Designing a minibinder for an unannotated Nocardiaceae protein

The target is an unannotated protein from Nocardiaceae, or possibly one domain of it.

Target sequence: MDIEERREDIIWRVVTKYCELRGSESALDRPSAYILLDGIFQRALLHHLAGNTSEVDAARAQLTAAFALLDLPNVTTS

Starting binder: NISKKNKKKRLKKLRKLLKDFKKLIKKIKKDPNAKGLEENAKEAYKKIKYYVDKAEKDPNATEEDFDKLEDIASGNIIMHSVLLNQLEKAAKEN

The predicted pose of the binder on its target:
């Protein structure tokens, strides 16, 4: 079983639920959302392991901003 | 290779990470919008615990084995914590 497929699936399910709760849909498709979010996550992990707390906080803020970008621009398709 | 004293120290840290992850799973369980995340977190916890238990019994376990386990455990805690926070924020806004 491919660990990368599993991580992509859970990230996409959270993106989908996030957008559903906000009454919108993702501006990015599944592979694009994965590349964006996982890239930021991997950077956060590297800084965490290196003890760079300020850079971890910055990466967490970037993830928050990335989720907000996925929710562009008030498109609602229910 | 890893000394017995250092192995004991590394296992103690990994057990603390597992305990912290279990606490996070309890928090995830309380959020009705996070059922998929809960399922993934529980599965990851079981796998990490299995390999920590296996490494404890392995007299040939290396520093690299423990490095990988700490990376995997820490990474899972960070990822699930961030994803839960985003779901919580989305729910509060609506």
């Amino acid at each position: 079983m491919d660990i990368e497929e599993r991580r992509e699936d859970i990230i996409w399910r959270v993106v989908t639920k996030y957008c559903e709760l906000r009454g919108s849909e993702s501006a990015l498709d599944r592979p694009s959302a994965y590349i964006l979010l996982d890239g930021i996550f991997q950077r956060a992990l590297l800084h965490h392991l290196a003890g760079n707390t300020s850079e971890v906080d910055a990466a967490r803020a970037q993830l928050t901003a990335a989720f907000a970008l996925l929710d562009l621009p008030n498109v609602t398709t229910s | 290779n890893i000394s017995k004293k250092n192995k004991k120290k590394r296992l103690k840290k990994l057990r603390k990470l597992l305990k912290d992850f279990k606490k996070l799973i309890k928090k995830i369980k309380k959020d009705p919008n996070a059922k998929g995340l809960e399922e993934n977190a529980k599965e990851a916890y079981k796998k990490i615990k299995y390999y920590v238990d296996k490494a404890e019994k392995d007299p040939n376990a290396t520093e690299e084995d423990f490095d990988k386990l700490e990376d995997i455990a820490s990474g899972n805690i960070i990822m699930h914590s961030v994803l839960l926070n985003q779901l919580e924020k989305a729910a509060k806004e609506n």

All structures and binding outcomes here are computed predictions, with nothing measured in a laboratory.

The first candidate changes the binder's glutamine 86 to leucine. In helix 3, Gln86 rests against the target's Tyr18 and Phe67 and hydrogen-bonds to its Thr64. Is predicted binding better, worse or equivalent? Worse, so the starting design remains the parent, the best design so far. No reliable bound arrangement emerges, though leucine's inability to form that hydrogen bond may matter.

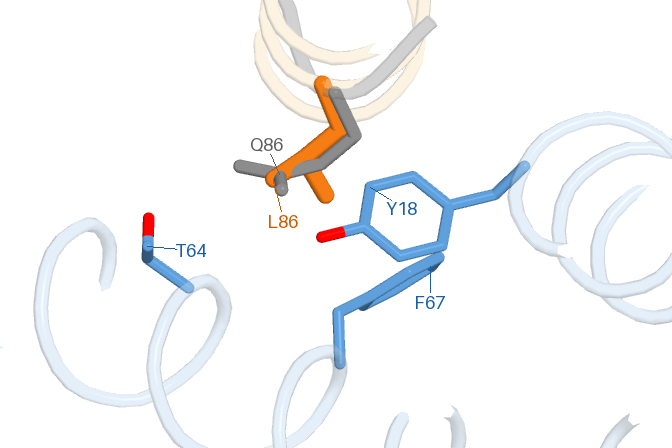
Glutamine 86 to leucine, with the old side chain gray, the new one orange and the target's Tyr18, Thr64 and Phe67 blue. Throughout, dashed lines are the polar contacts of just the one model drawn; only those that persist from model to model count as bonds in the text.

Does changing the same glutamine 86 to threonine weaken predicted binding relative to the parent? Yes, and the binder's placement is again uncertain. Threonine is polar but may be too short to reach the target's Thr64.

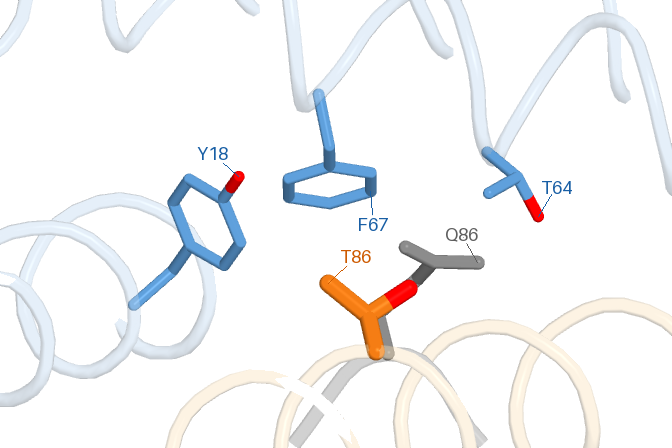
Glutamine 86 to threonine, beside the target's Tyr18, Thr64 and Phe67.

In helix 2, the binder's Gly36 only grazes the target's Ile10 and Arg13. Does glycine 36 to aspartate at least match the parent's predicted binding? Yes, it surpasses it and becomes the parent. Asp36 lies against Arg13 and forms a salt bridge, a charge pairing that probably explains the gain.

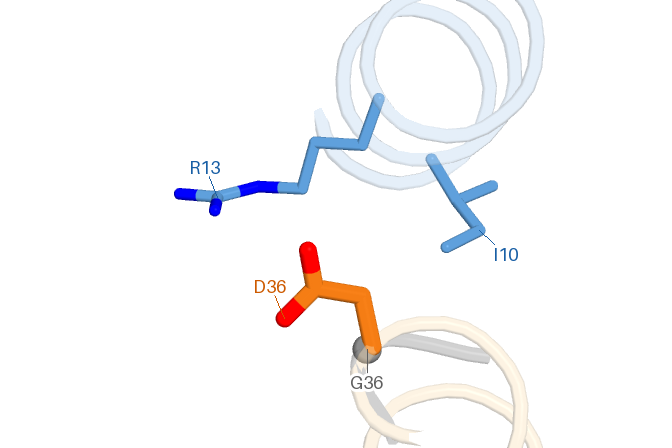
Glycine 36 to aspartate, beside the target's Ile10 and Arg13.

The neighboring binder residue, Leu37, contacts the target's Ile10. Is leucine 37 to phenylalanine a predicted improvement or a regression? A large regression. The candidate has no dependable modelled position, but the rigid ring may be too bulky for the space leucine fills.

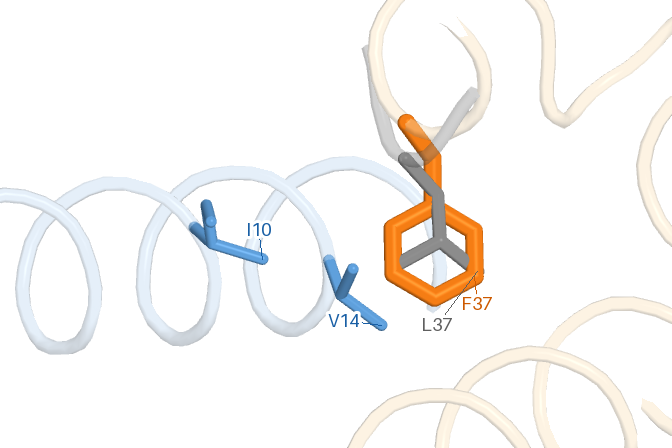
Leucine 37 to phenylalanine, with the target's Ile10 and Val14.

Late in helix 3, the binder's Ala91 brushes the target's Leu21. Does alanine 91 to glycine make a better, worse or equivalent binder? Equivalent in the prediction, so the parent stays. Glycine keeps the same faint contact, suggesting that alanine's methyl group contributes little.

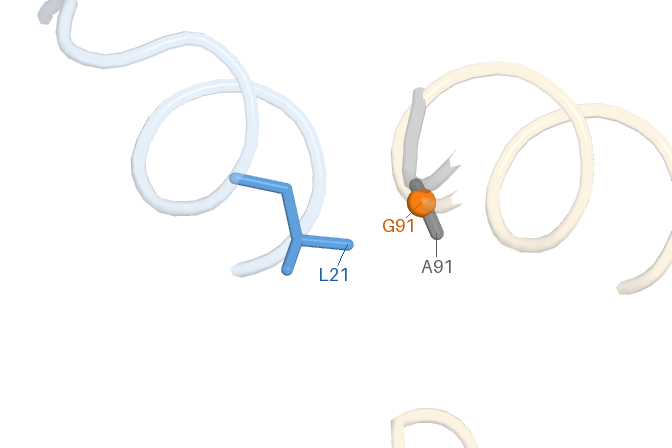
Alanine 91 to glycine, near the target's Leu21.

With Asp36 in place, the binder's Gln86 still meets the target's Tyr18, Thr64 and Phe67. Is glutamine 86 to leucine expected to bind worse than this parent? Yes, worse. Leucine touches all three residues but makes no hydrogen bond. Elsewhere, the binder's Val82 gains contact with the target's Arg60, while its Met79 loses the target's Ile11. Nonpolar packing apparently cannot replace glutamine's bond to Thr64.

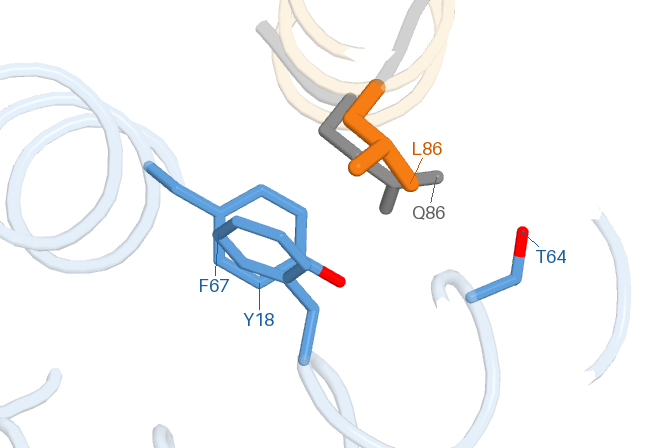
Glutamine 86 to leucine, among the target's Tyr18, Thr64 and Phe67.

The binder's Leu83, in helix 3, sits against the target's Val14 and Phe67. Does leucine 83 to arginine clear the bar set by the parent? No, predicted binding falls far short. No trustworthy bound structure results, and the likely cause is a charge forced onto a hydrophobic patch.

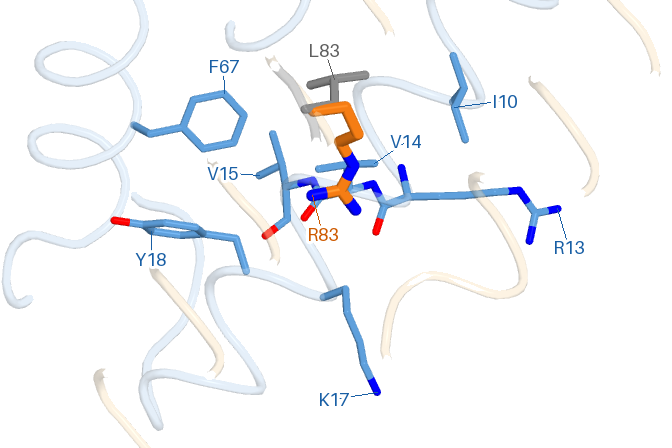
Leucine 83 to arginine, overlaid on the parent's pose, with target residues including Val14, Tyr18 and Phe67.

Further along helix 3, Ala90 nestles against the target's Tyr18, Leu21 and Arg22. Is alanine 90 to threonine a step forward or back in predicted binding? A step back. Threonine touches the same residues, so the contacts do not explain it. Its branch next to the backbone may suit the helix poorly.

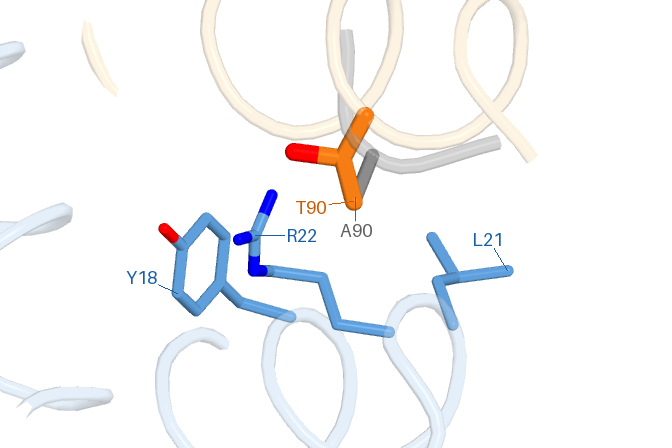
Alanine 90 to threonine, beside the target's Tyr18, Leu21 and Arg22.

The binder's Ile72, also in helix 3, has no consistent contact with the target. Is isoleucine 72 to lysine better, worse or equivalent in modelled binding? Better, and the substitution is carried forward. Lys72 forms a salt bridge with the target's Glu5, which seems to outweigh having the target's positive Arg7 nearby. The binder's Tyr51 now touches the target's Asp2 and Ile3, and its Lys68 reaches the target's Met1. A like-charge approach between the binder's Lys47 and the target's Arg6 also disappears, which may help.

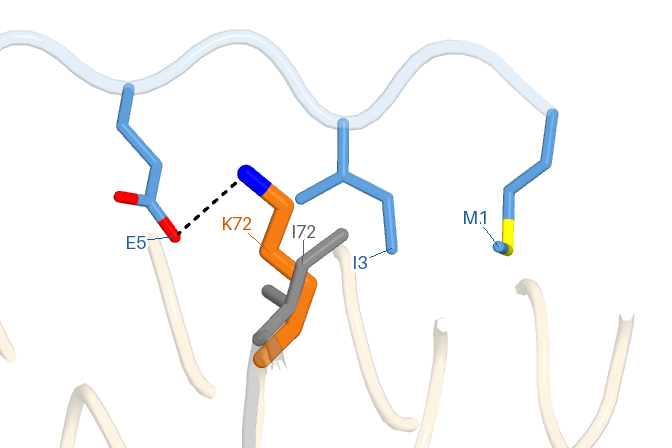
Isoleucine 72 to lysine, with the target's Met1, Ile3 and Glu5.

Early in helix 3, Asp65 hardly reaches the target's Met1. Does aspartate 65 to phenylalanine bind worse than the parent? No, they are predicted to be comparable, and the parent stays. The ring settles against Met1 and the binder's Lys72 picks up the target's Ile3, but these contacts with the target's opening loop seem to add little.

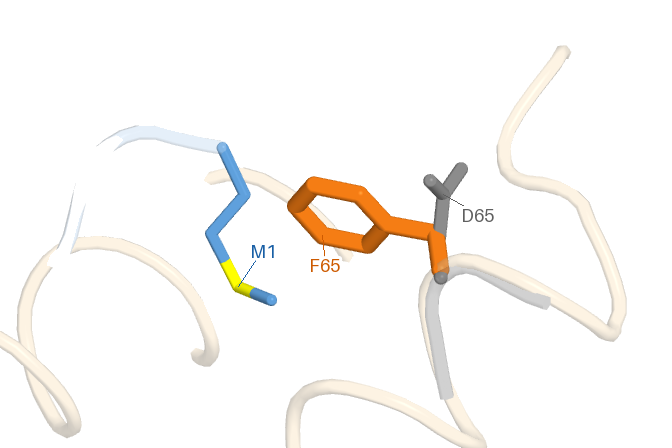
Aspartate 65 to phenylalanine, near the target's Met1.

The binder's Lys72 pairs with the target's Glu5, close to Arg7. Does lysine 72 to methionine keep predicted binding at least at the parent's level? No, it falls short. Methionine only skims the target's Ile3, and the binder's Tyr51 loses the target's Met1, Asp2 and Ile3. Both isoleucine and methionine trail lysine, suggesting that the charge helps hold this loop.

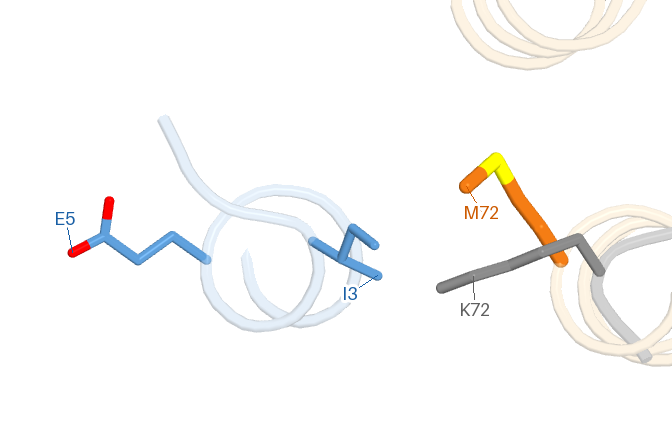
Lysine 72 to methionine, with the target's Ile3 and Glu5.

Asn85, in the binder's helix 3, makes no lasting target contact. Is asparagine 85 to aspartate an improvement or a regression? Neither: predicted binding is on par, and the substitution is not kept. Asp85 forms a salt bridge with the target's Arg60, and the binder's Lys72 touches the target's Ile3. The new bridge may only repay the cost of shedding water from its charges.

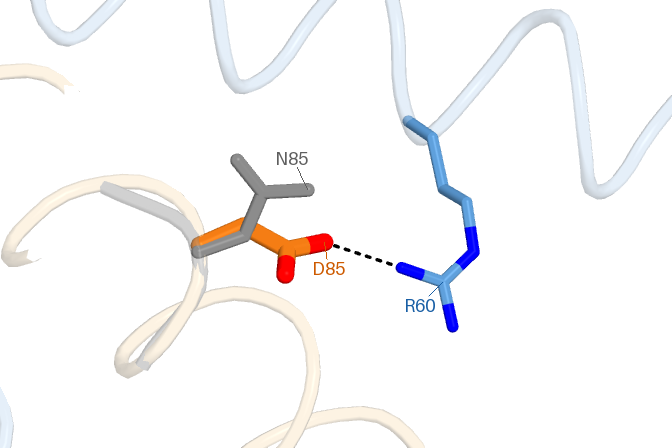
Asparagine 85 to aspartate, beside the target's Arg60.

Back at the binder's Asp65, on the fringe of the target's Met1, is aspartate 65 to valine better, worse or equivalent? Computed binding is equivalent, leaving the parent unchanged. Valine's contact is just as marginal, and the position appears tolerant of quite different side chains.

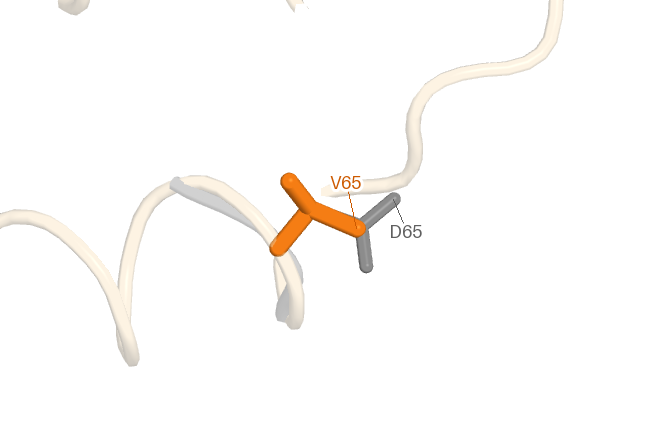
Aspartate 65 to valine, with no target residue close enough to be drawn.

In helix 2, the binder's Asn40 leans on the target's Ile10. Is asparagine 40 to glutamine predicted to bind worse than the parent? Yes, worse. Glutamine still touches Ile10, so the contacts offer no explanation, although its extra length may fit less comfortably.

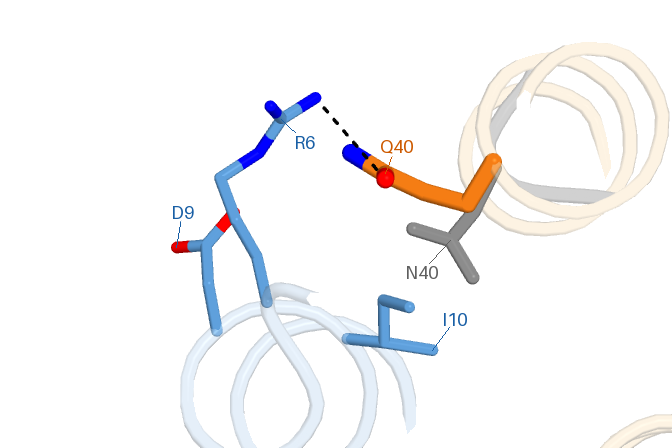
Asparagine 40 to glutamine, with the target's Arg6, Asp9 and Ile10.

The binder's Val82, in helix 3, contacts the target's Phe41, Arg60 and Leu63. Does valine 82 to tryptophan measure up to the parent? Yes, its predicted binding is far better, and it becomes the parent. Trp82 keeps those contacts and adds the target's Ala44, Val56 and Ala59, while the binder's Lys89 gains a hydrogen bond to the target's Thr64. The broad ring probably fills a mostly hydrophobic hollow that valine leaves partly empty.

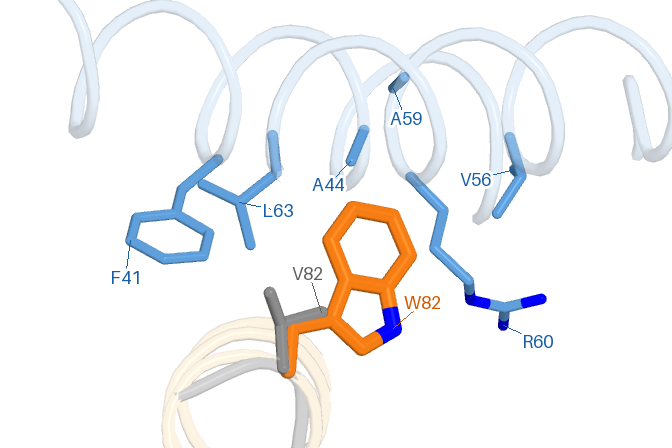
Valine 82 to tryptophan, among the target's Phe41, Ala44, Val56, Ala59, Arg60 and Leu63.

The binder's Ala90 still adjoins the target's Tyr18, Leu21 and Arg22. Does alanine 90 to glutamate raise or lower predicted binding? Neither, so alanine stays. Glu90 keeps these contacts and forms a salt bridge with Arg22, but the binder loses its Glu93 bridge to that same arginine and its Lys89 bond to the target's Thor64. The gain and losses plausibly cancel.

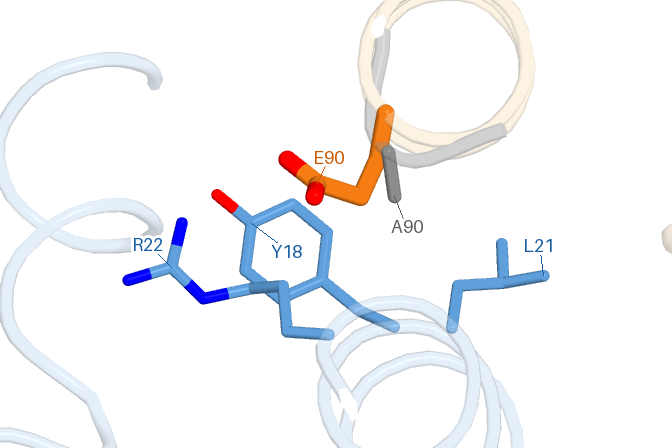
Alanine 90 to glutamate, beside the target's Tyr18, Leu21 and Arg22.

From a binder loop, Asn33 touches the target's Lys17 and Leu21. Is asparagine 33 to tyrosine better, worse or equivalent? Equivalent in predicted binding, and it is not kept. The larger side chain meets the same partners and apparently finds nothing more to grip.

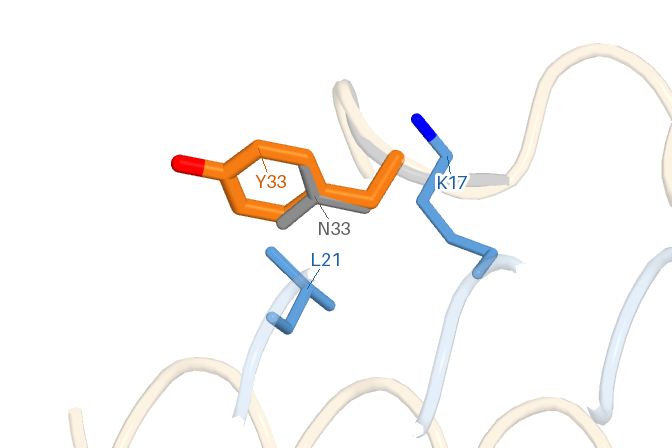
Asparagine 33 to tyrosine, near the target's Lys17 and Leu21.

The best design overall combines glycine 36 to aspartate, isoleucine 72 to lysine and valine 82 to tryptophan. It is predicted to bind far better than the start, with a confidently modelled interface.

Final binder: NISKKNKKKRLKKLRKLLKDFKKLIKKIKKDPNAKDLEENAKEAYKKIKYYVDKAEKDPNATEEDFDKLEDKASGNIIMHSWLLNQLEKAAKEN

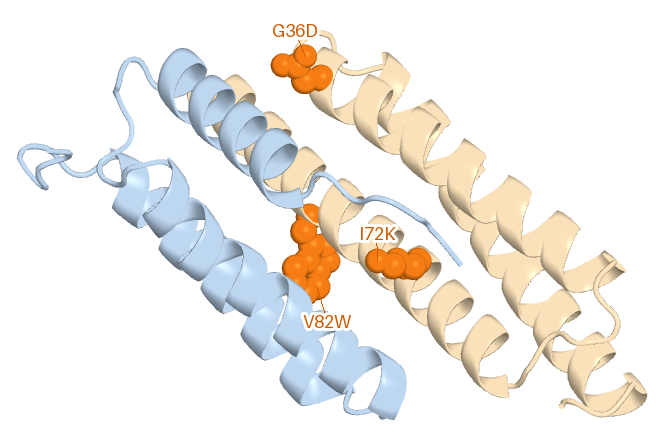
The whole final complex, with the target pale blue, the binder pale orange and the side chains that differ from the start as orange spheres.

What does this target want from a binder? The predictions favor a hydrophobic face on helix 3, made of Ile78, Met79, Leu83, Leu87 and a large aromatic at position 82 that reaches between the target's Phe41 and Leu63. They favor glutamine at binder position 86, where it both packs and hydrogen-bonds, and alanine at 90, although glutamate is tolerated. On helix 2, Leu37 and Asn40 suit the target's Ile10. Around this core, the preferred charges are a negative one at binder position 36 for the target's Arg13 and a positive one at 72 for the target's Glu5.

The predictions argue most strongly against arginine at binder position 83 and phenylalanine at 37. They also disfavor leucine or threonine at 86, threonine at 90, glutamine at 40 and a nonpolar residue at 72. The substitutions tried at 33, 65, 85 and 91 make little difference, so an added contact or salt bridge does not by itself ensure better predicted binding.